Scientist: The target is Transporter, from Eubacteriales, and this sequence may be one domain of it: MFFYNNQLPPGPPPSYIPKKSKGPELKAIDPGAIRFCRYKFTYIWLENGRSFWVWLIFVGRNSIAGYKWIRGRWRFWGTDIRNIDSFYC
The starting binder, a minibinder of 70 residues, is: SPEQEELYQHQFEFFVRYAQSLVKKKGINLTPEQLEKKFRAFLERLKRQGKNLDVDEFMELFIKELEKQQ

Structure prediction before any mutation:
Amino acid sequence: MFFYNNQLPPGPPPSYIPKKSKGPELKAIDPGAIRFCRYKFTYIWLENGRSFWVWLIFVGRNSIAGYKWIRGRWRFWGTDIRNIDSFYC
Amino acid sequence: SPEQEELYQHQFEFFVRYAQSLVKKKGINLTPEQLEKKFRAFLERLKRQGKNLDVDEFMELFIKELEKQQ
Repeated sequence: MFFYNNQLPPGPPPSYIPKKSKGPELKAIDPGAIRFCRYKFTYIWLENGRSFWVWLIFVGRNSIAGYKWIRGRWRFWGTDIRNIDSFYC
Repeated sequence: SPEQEELYQHQFEFFVRYAQSLVKKKGINLTPEQLEKKFRAFLERLKRQGKNLDVDEFMELFIKELEKQQ
């Protein structure tokens, strides 16, 4: 339907939590690198201290969107890219 | 289903806001309400055509269509 049926995650997210990157230079060297996480499970650390797995489907100029696994369900999620502290995929 | 409608509504709201931001940056002369109406019409047209586009393709075509109308 409205592009979400072809873009749902293939299954639940990984059960582990990755180590947070300690290299802020990664953002400085390649600030748009999150676009390569599209259609991958991606662990997000927000500037507000929250962190979680998502399945990314969209990386725009000022925002990202995808699905977050919550209590056995995929829930649509999106945020302003300025809210992202770091990511792992 | 109610779950599918809720997911659809959240997606719709998110991408309409994103399109409103793009339209503003590009200087396209539309109110937010006019933009939302055009967004719905374009989406419904693609649904009637049986087209299933990814988000990037949808946004690119929609913005190009708005630019043609300027």
Structures and outcomes alike are computed here: each effect is read from a structure prediction model's interface score, and no experiment has confirmed any of them.
The first variant is F39V + L53V + D54Y, with one substitution in helix 2 and two in the loop before helix 3. What happens?

Colleague: Predicted binding is reduced, so the starting design stays the incumbent. The binder's F39 lies against the target's F2, while L53 and D54 make only light contacts, L53 with F3 and Q7, D54 with Q7 and Y39. The variant has no reliable predicted placement, so its new contacts can't be read. Valine offers less surface to F2 than phenylalanine, which may matter, but three changes came together and none can be singled out.

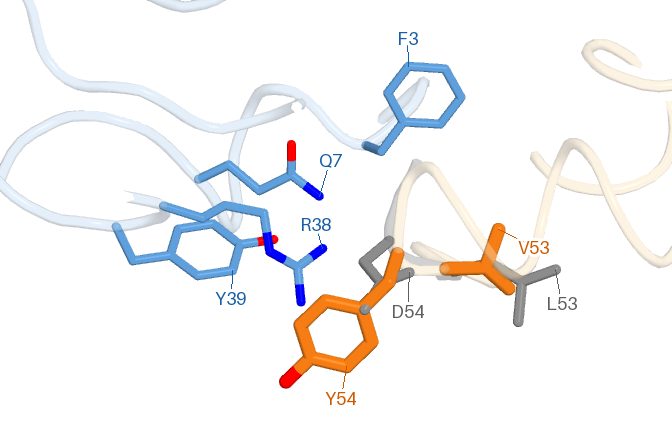
Close-up of D54Y and L53V, with the variant laid onto the earlier design's pose: old side chains gray, new ones orange, and the target's F3, Q7, R38 and Y39 blue. Only one of the repeated predictions is pictured each time, with dashes for its possible hydrogen bonds; the description keeps to bonds found in a majority of the models.

Scientist: Next is Y18F, alone, in helix 1. It removes only a hydroxyl group. Does that matter?

Colleague: It is predicted to destabilize the complex, and the incumbent stays. The binder's Y18 rests on the target's F58, G60 and N62, and its side chain hydrogen-bonds to the backbone of R61. Phenylalanine keeps the ring but cannot make that bond, which is the likely reason. The variant's own pose is too uncertain to show what replaces it.

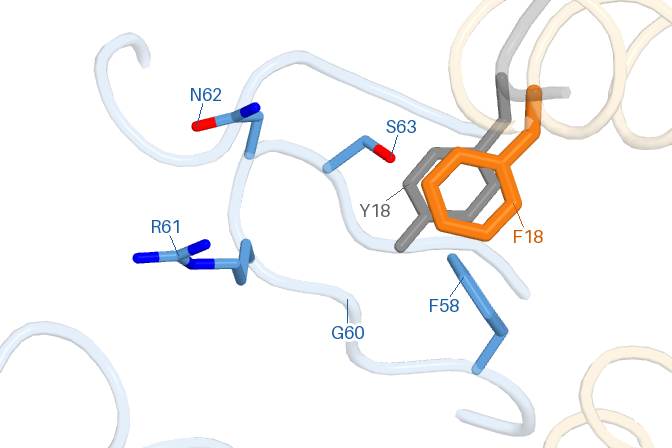
Close-up of Y18F with the target's F58, G60, R61, N62 and S63.

Scientist: Now Q11L + D56Y: a polar residue in helix 1 becomes greasy, and an acid in helix 3 becomes aromatic.

Colleague: Predicted binding is unchanged, and the incumbent stays. Q11 touches the target's F2 and F76 and hydrogen-bonds to Y67; L11 touches F3 instead. D56 has a salt bridge with the target's R38; Y56 gives that up, lies on F58 and V59, and hydrogen-bonds to V59's backbone. Losses and gains may roughly cancel, though the pair hides what each substitution does.

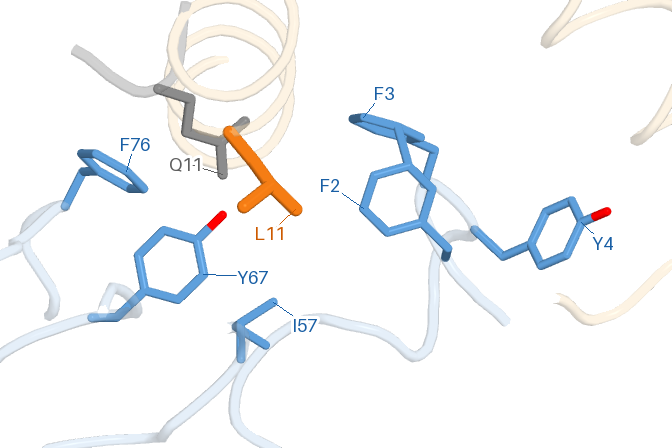
Close-up of Q11L with the target's F2, F3, Y4, I57, Y67 and F76.

Scientist: L53V comes back by itself. What does the loop make of it?

Colleague: No change in predicted binding, so the incumbent holds. L53 only grazes the target's F3 and Q7, and V53 only grazes Y4. With so little contact on either side, trimming the side chain probably has little to disturb.

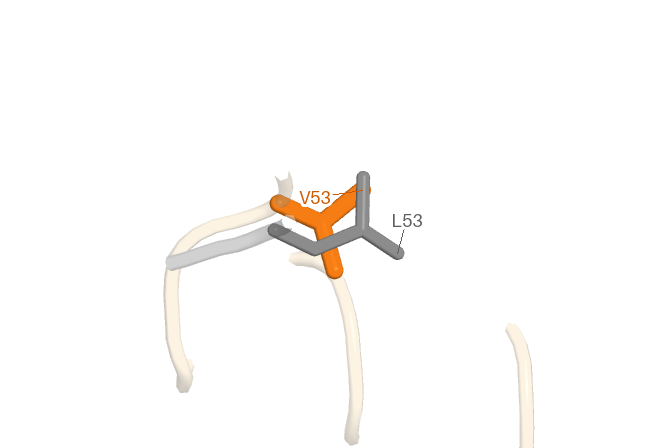
Close-up of L53V, where no target residue is close enough to be drawn.

Scientist: The same L53V is then joined by a helix 2 substitution: L43I + L53V.

Colleague: This one is expected to be a stronger binder, and it becomes the new incumbent. Residue 43 sits on the target's F2 both before and after, while V53 now forms a backbone-to-backbone hydrogen bond with the target's Y4. Since L53V alone changed nothing, the gain depends on L43I, either by itself or in combination with V53. The contacts at 43 look the same, so they don't explain why isoleucine would be better.

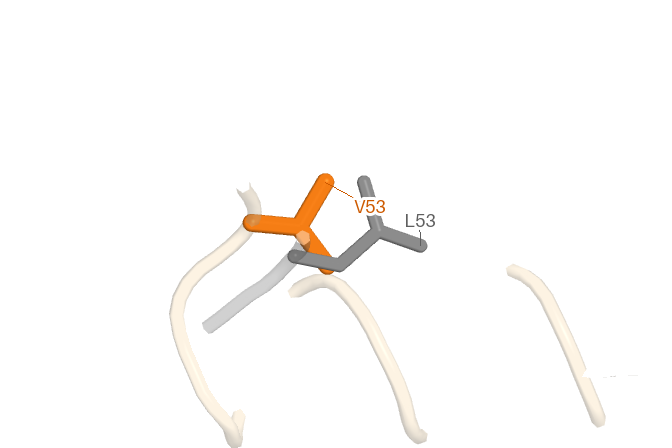
Close-up of L53V in the paired variant, with no target residue close enough to be drawn.

Scientist: On that incumbent, I43A + D54Y. One side chain shrinks and another grows.

Colleague: Predicted binding is unchanged; the incumbent stays. A43 still reaches the target's F2. D54 had only loose contacts, whereas Y54 lies on the target's N6, Q7 and Y39. Elsewhere, the binder's F14 loses its contact with the target's F58. The larger tyrosine may offset what the small alanine gives up, but the pair cannot prove it.

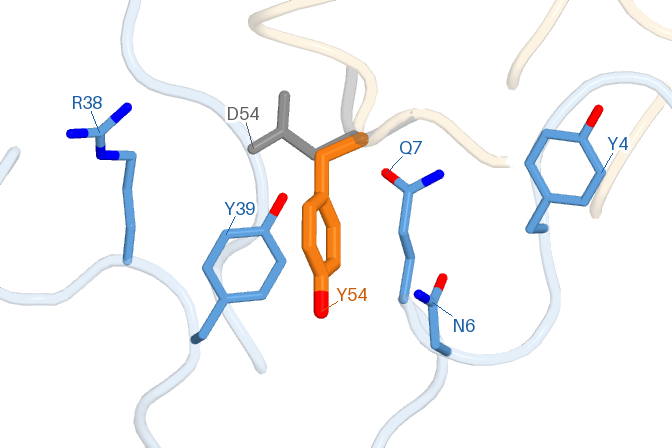
Close-up of D54Y with the target's Y4, N6, Q7, R38 and Y39.

Scientist: Then F14Q + F58M, replacing two of the binder's phenylalanines, in helices 1 and 3.

Colleague: Predicted binding is strongly reduced, and the incumbent stays. The binder's F14 sits among the target's F58, A65, F76 and G78, while the binder's own F58 covers F2 and F3. The variant gets no dependable pose. Glutamine is polar and lacks a ring, so it probably suits that largely nonpolar patch poorly, although F58M may share the blame.

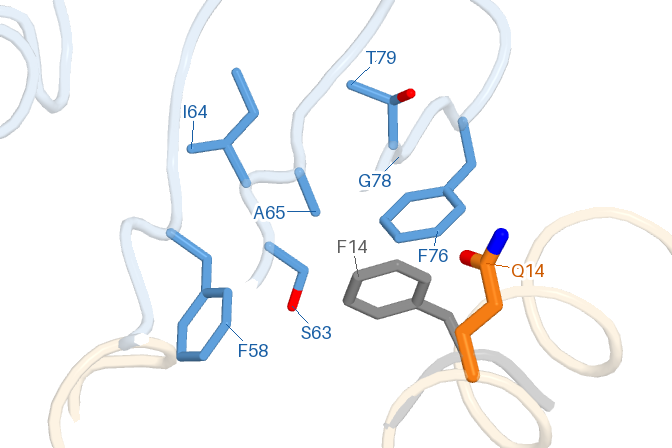
Close-up of F14Q, laid onto the earlier design's pose, with the target's F58, S63, I64, A65, F76, G78 and T79.

Scientist: N52M is a single substitution in the loop. Does a longer, greasier side chain help there?

Colleague: It is expected to be a weaker binder, so the incumbent remains. Both N52 and M52 lie against the target's Y4, so the listed contacts don't explain the loss.

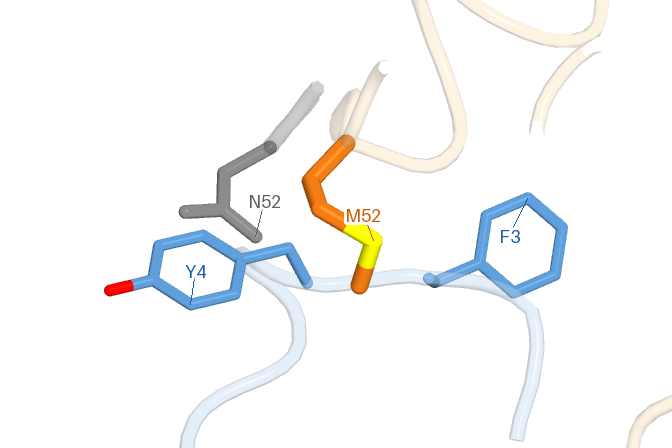
Close-up of N52M with the target's F3 and Y4.

Scientist: Back to helix 1 for E6Q + Y8S.

Colleague: This variant is predicted to destabilize the complex by a large margin, and the incumbent stays. E6 forms a salt bridge with the target's R75, and Y8 covers M1 and F2. No trustworthy placement emerges for the variant. Glutamine has no charge to pair with arginine and serine is too small to replace a tyrosine ring; either loss, or both, could be responsible.

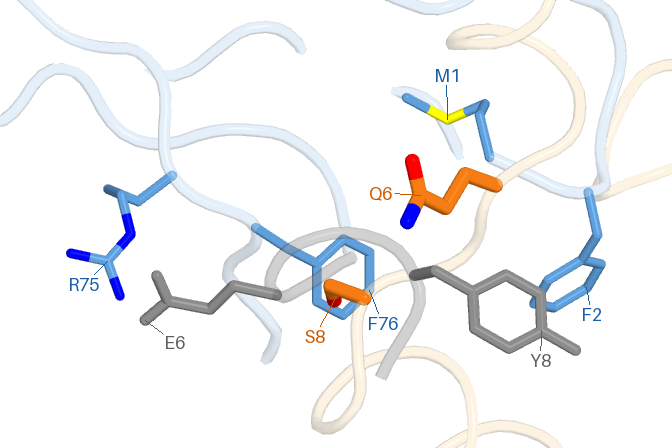
Close-up of Y8S and E6Q, laid onto the earlier design's pose, with the target's M1, F2, R75 and F76.

Scientist: The next variant changes three nearby positions at once: V53N + D54E + D56S.

Colleague: Predicted binding falls sharply, and the incumbent stays. V53 has its backbone hydrogen bond with the target's Y4, D54 touches several residues lightly, and D56 holds the salt bridge with R38. The new pose is unreliable. Short, uncharged serine cannot keep that salt bridge, a plausible contributor, but the three effects can't be separated.

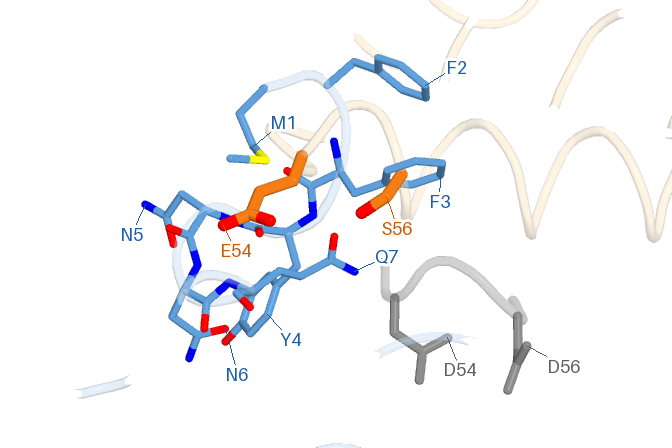
Close-up of D56S and D54E, laid onto the earlier design's pose, with the target's M1, F2, F3, Y4, N5, N6 and Q7.

Scientist: Position 8 returns with a milder change, in Y8F + V53F.

Colleague: Predicted binding is unchanged, and the incumbent stays. F8 keeps its hold on the target's F2 but loses M1. F53 loses the backbone hydrogen bond with Y4 and just brushes F3. Phenylalanine retains the aromatic ring at position 8, which may be why this pair is tolerated.

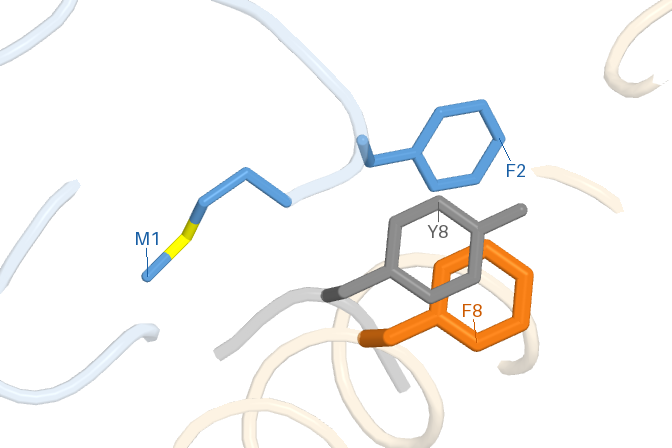
Close-up of Y8F with the target's M1 and F2.

Scientist: D56Q is tried alone. It swaps an acid for a neutral amide of greater length. Is the lost charge a problem?

Colleague: Apparently not: it is predicted to boost binding by a large margin, and it becomes the new incumbent. The salt bridge with the target's R38 goes, but Q56 still lies on R38, adds contact with F58, and its side chain hydrogen-bonds to V59's backbone. The likely reason is that glutamine is long enough to combine packing with a polar bond.

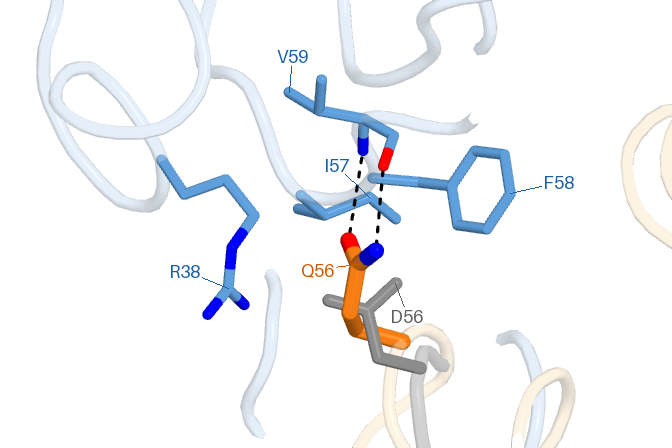
Close-up of D56Q with the target's R38, I57, F58 and V59.

Scientist: Now three substitutions in helix 1: H10A + Q11F + L22Q.

Colleague: Predicted binding is improved, and this variant becomes the incumbent. A10 still touches the target's F76, as H10 did. F11 keeps Q11's contacts with F3 and F76 but gives up the hydrogen bond to Y67. Q22 makes only light contact with R61 and N62. In helix 2, L46 and K47 now reach F2. An aromatic ring at 11 plausibly suits its aromatic neighbours, but the gain belongs to the trio.

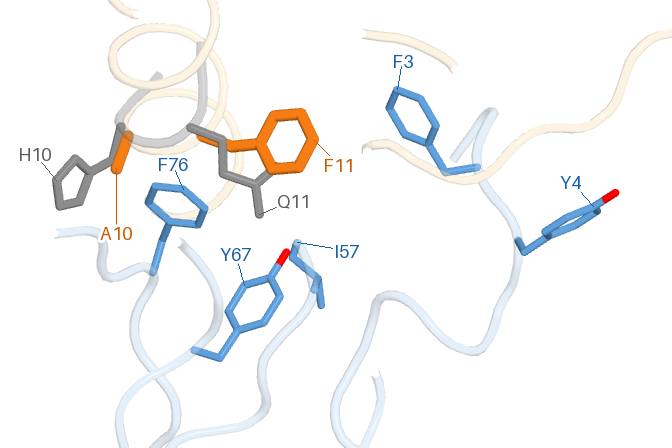
Close-up of Q11F and H10A with the target's F3, Y4, I57, Y67 and F76.

Scientist: F14R + D54E puts a positive charge at position 14 and lengthens the acid at 54.

Colleague: Predicted binding is strongly diminished, and the incumbent stays. F14 now touches the target's F58, S63, A65, F76 and G78; R14 keeps only F76 and G78. D54 has a salt bridge with R38 and a hydrogen bond to Y39, and E54 keeps only the latter. A charged side chain probably fits poorly in the mostly nonpolar patch around 14, though the lost salt bridge may also count.

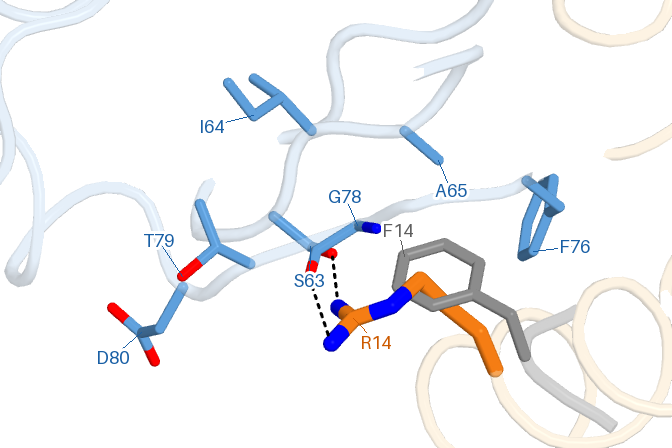
Close-up of F14R with the target's S63, I64, A65, F76, G78, T79 and D80.

Scientist: Would something small and uncharged do better at that position? The variant is F14T + L46V + D54L.

Colleague: No, it is expected to be a much weaker binder, and the incumbent stays. Along with F14's contacts, it puts at risk L46's packing on the target's F2 and D54's links to R38 and Y39. The model finds no convincing pose. Threonine is much smaller than phenylalanine and probably leaves the patch underfilled, but the other two changes cloud the picture.

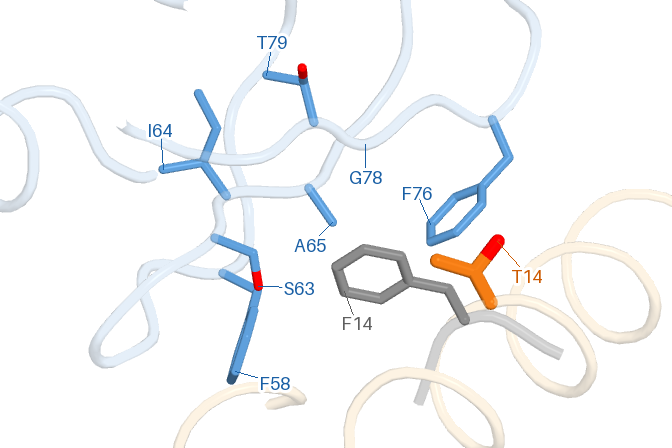
Close-up of F14T with the target's F58, S63, I64, A65, F76, G78 and T79.

Scientist: Leucine is at least greasy. What about F14L + Q56E?

Colleague: The complex is again predicted to be strongly destabilized, so the incumbent stays. Neither new side chain has a dependable placement. Leucine is nonpolar but smaller than phenylalanine and has no ring, which may be too little here. Q56E also alters the residue that bonds to V59's backbone, so the blame can't be assigned.

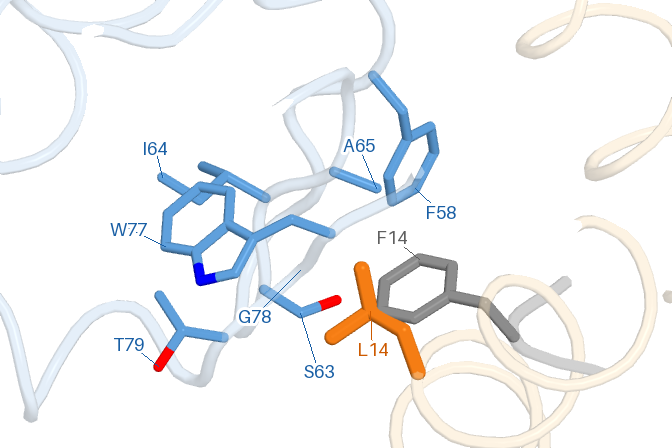
Close-up of F14L with the target's F58, S63, I64, A65, W77, G78 and T79.

Scientist: Q22T + N52F + Q56Y leaves F14 alone and places two rings near helix 3.

Colleague: Predicted binding drops heavily, and the incumbent stays. T22 has no lasting contact with the target. F52 trades Y4 for F2. Y56 stays on F58 and V59 but loses R38 and the hydrogen bond to V59's backbone. That lost polar bond is a reasonable suspect, not an isolated cause.

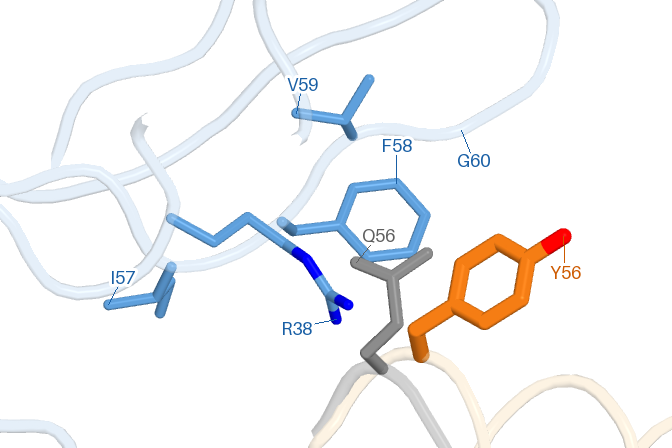
Close-up of Q56Y with the target's R38, I57, F58, V59 and G60.

Scientist: And F14H + I43L? Histidine keeps an aromatic ring.

Colleague: Predicted binding is much reduced, and the incumbent stays. H14 holds on to the target's A65, F76 and G78 but loses F58 and S63. L43 touches F3 as well as F2, so position 43 gains contact. Histidine's ring is smaller and more polar than phenylalanine's, a likely handicap in this patch.

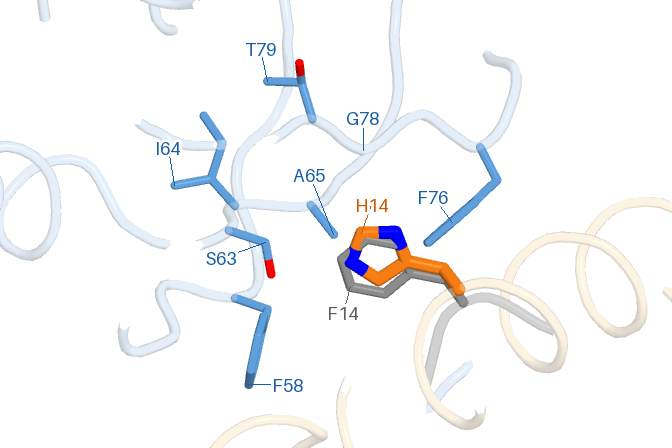
Close-up of F14H with the target's F58, S63, I64, A65, F76, G78 and T79.

Scientist: So which design is best overall?

Colleague: The incumbent set by H10A + Q11F + L22Q, which also carries L43I, L53V and D56Q. Compared with the start, its predicted binding is strongly improved.
The final sequence is: SPEQEELYQAFFEFFVRYAQSQVKKKGINLTPEQLEKKFRAFIERLKRQGKNVDVQEFMELFIKELEKQQ

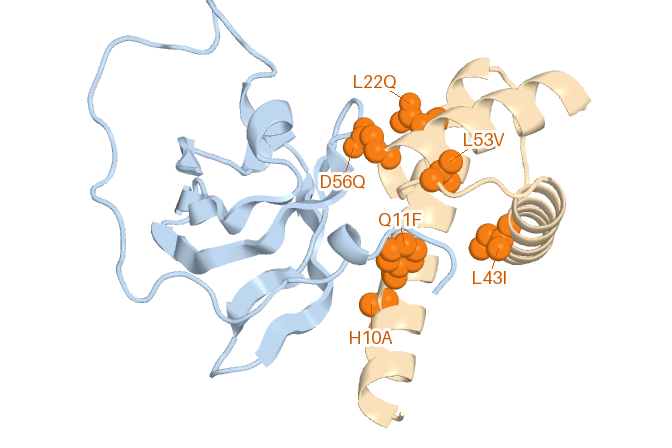
The whole final complex, with the target pale blue, the binder pale orange, and the side chains that differ from the start shown as orange spheres.

Scientist: What does this target want from a binder?

Colleague: The predictions favor a large, nonpolar aromatic at position 14, against the target's F58, A65, F76 and G78. Glutamine, arginine, threonine, leucine and histidine all coincide with large losses there, though always alongside other changes. Position 18 wants tyrosine, ring and hydroxyl both, for the backbone of R61; that test stands alone.

Position 56 favors glutamine, which packs and hydrogen-bonds at once. D56Q is the clearest single gain, while serine, glutamate and tyrosine bring no gain in any combination tried.

The target's exposed F2 and F3 call for nonpolar cover: isoleucine at 43, an aromatic at 8 and, less certainly, phenylalanine at 11. The target's arginines suit acids: E6 faces R75, E3 faces R73 and D54 faces R38. E3 is never tested, and E6 and D54 only in combinations, so keeping them is the cautious choice. N52 is also best kept, even though its contacts don't show why.

What to avoid is a polar, charged or undersized residue at 14, the loss of Y18's hydroxyl, and the assumption that more grease always helps: N52M is predicted to weaken binding.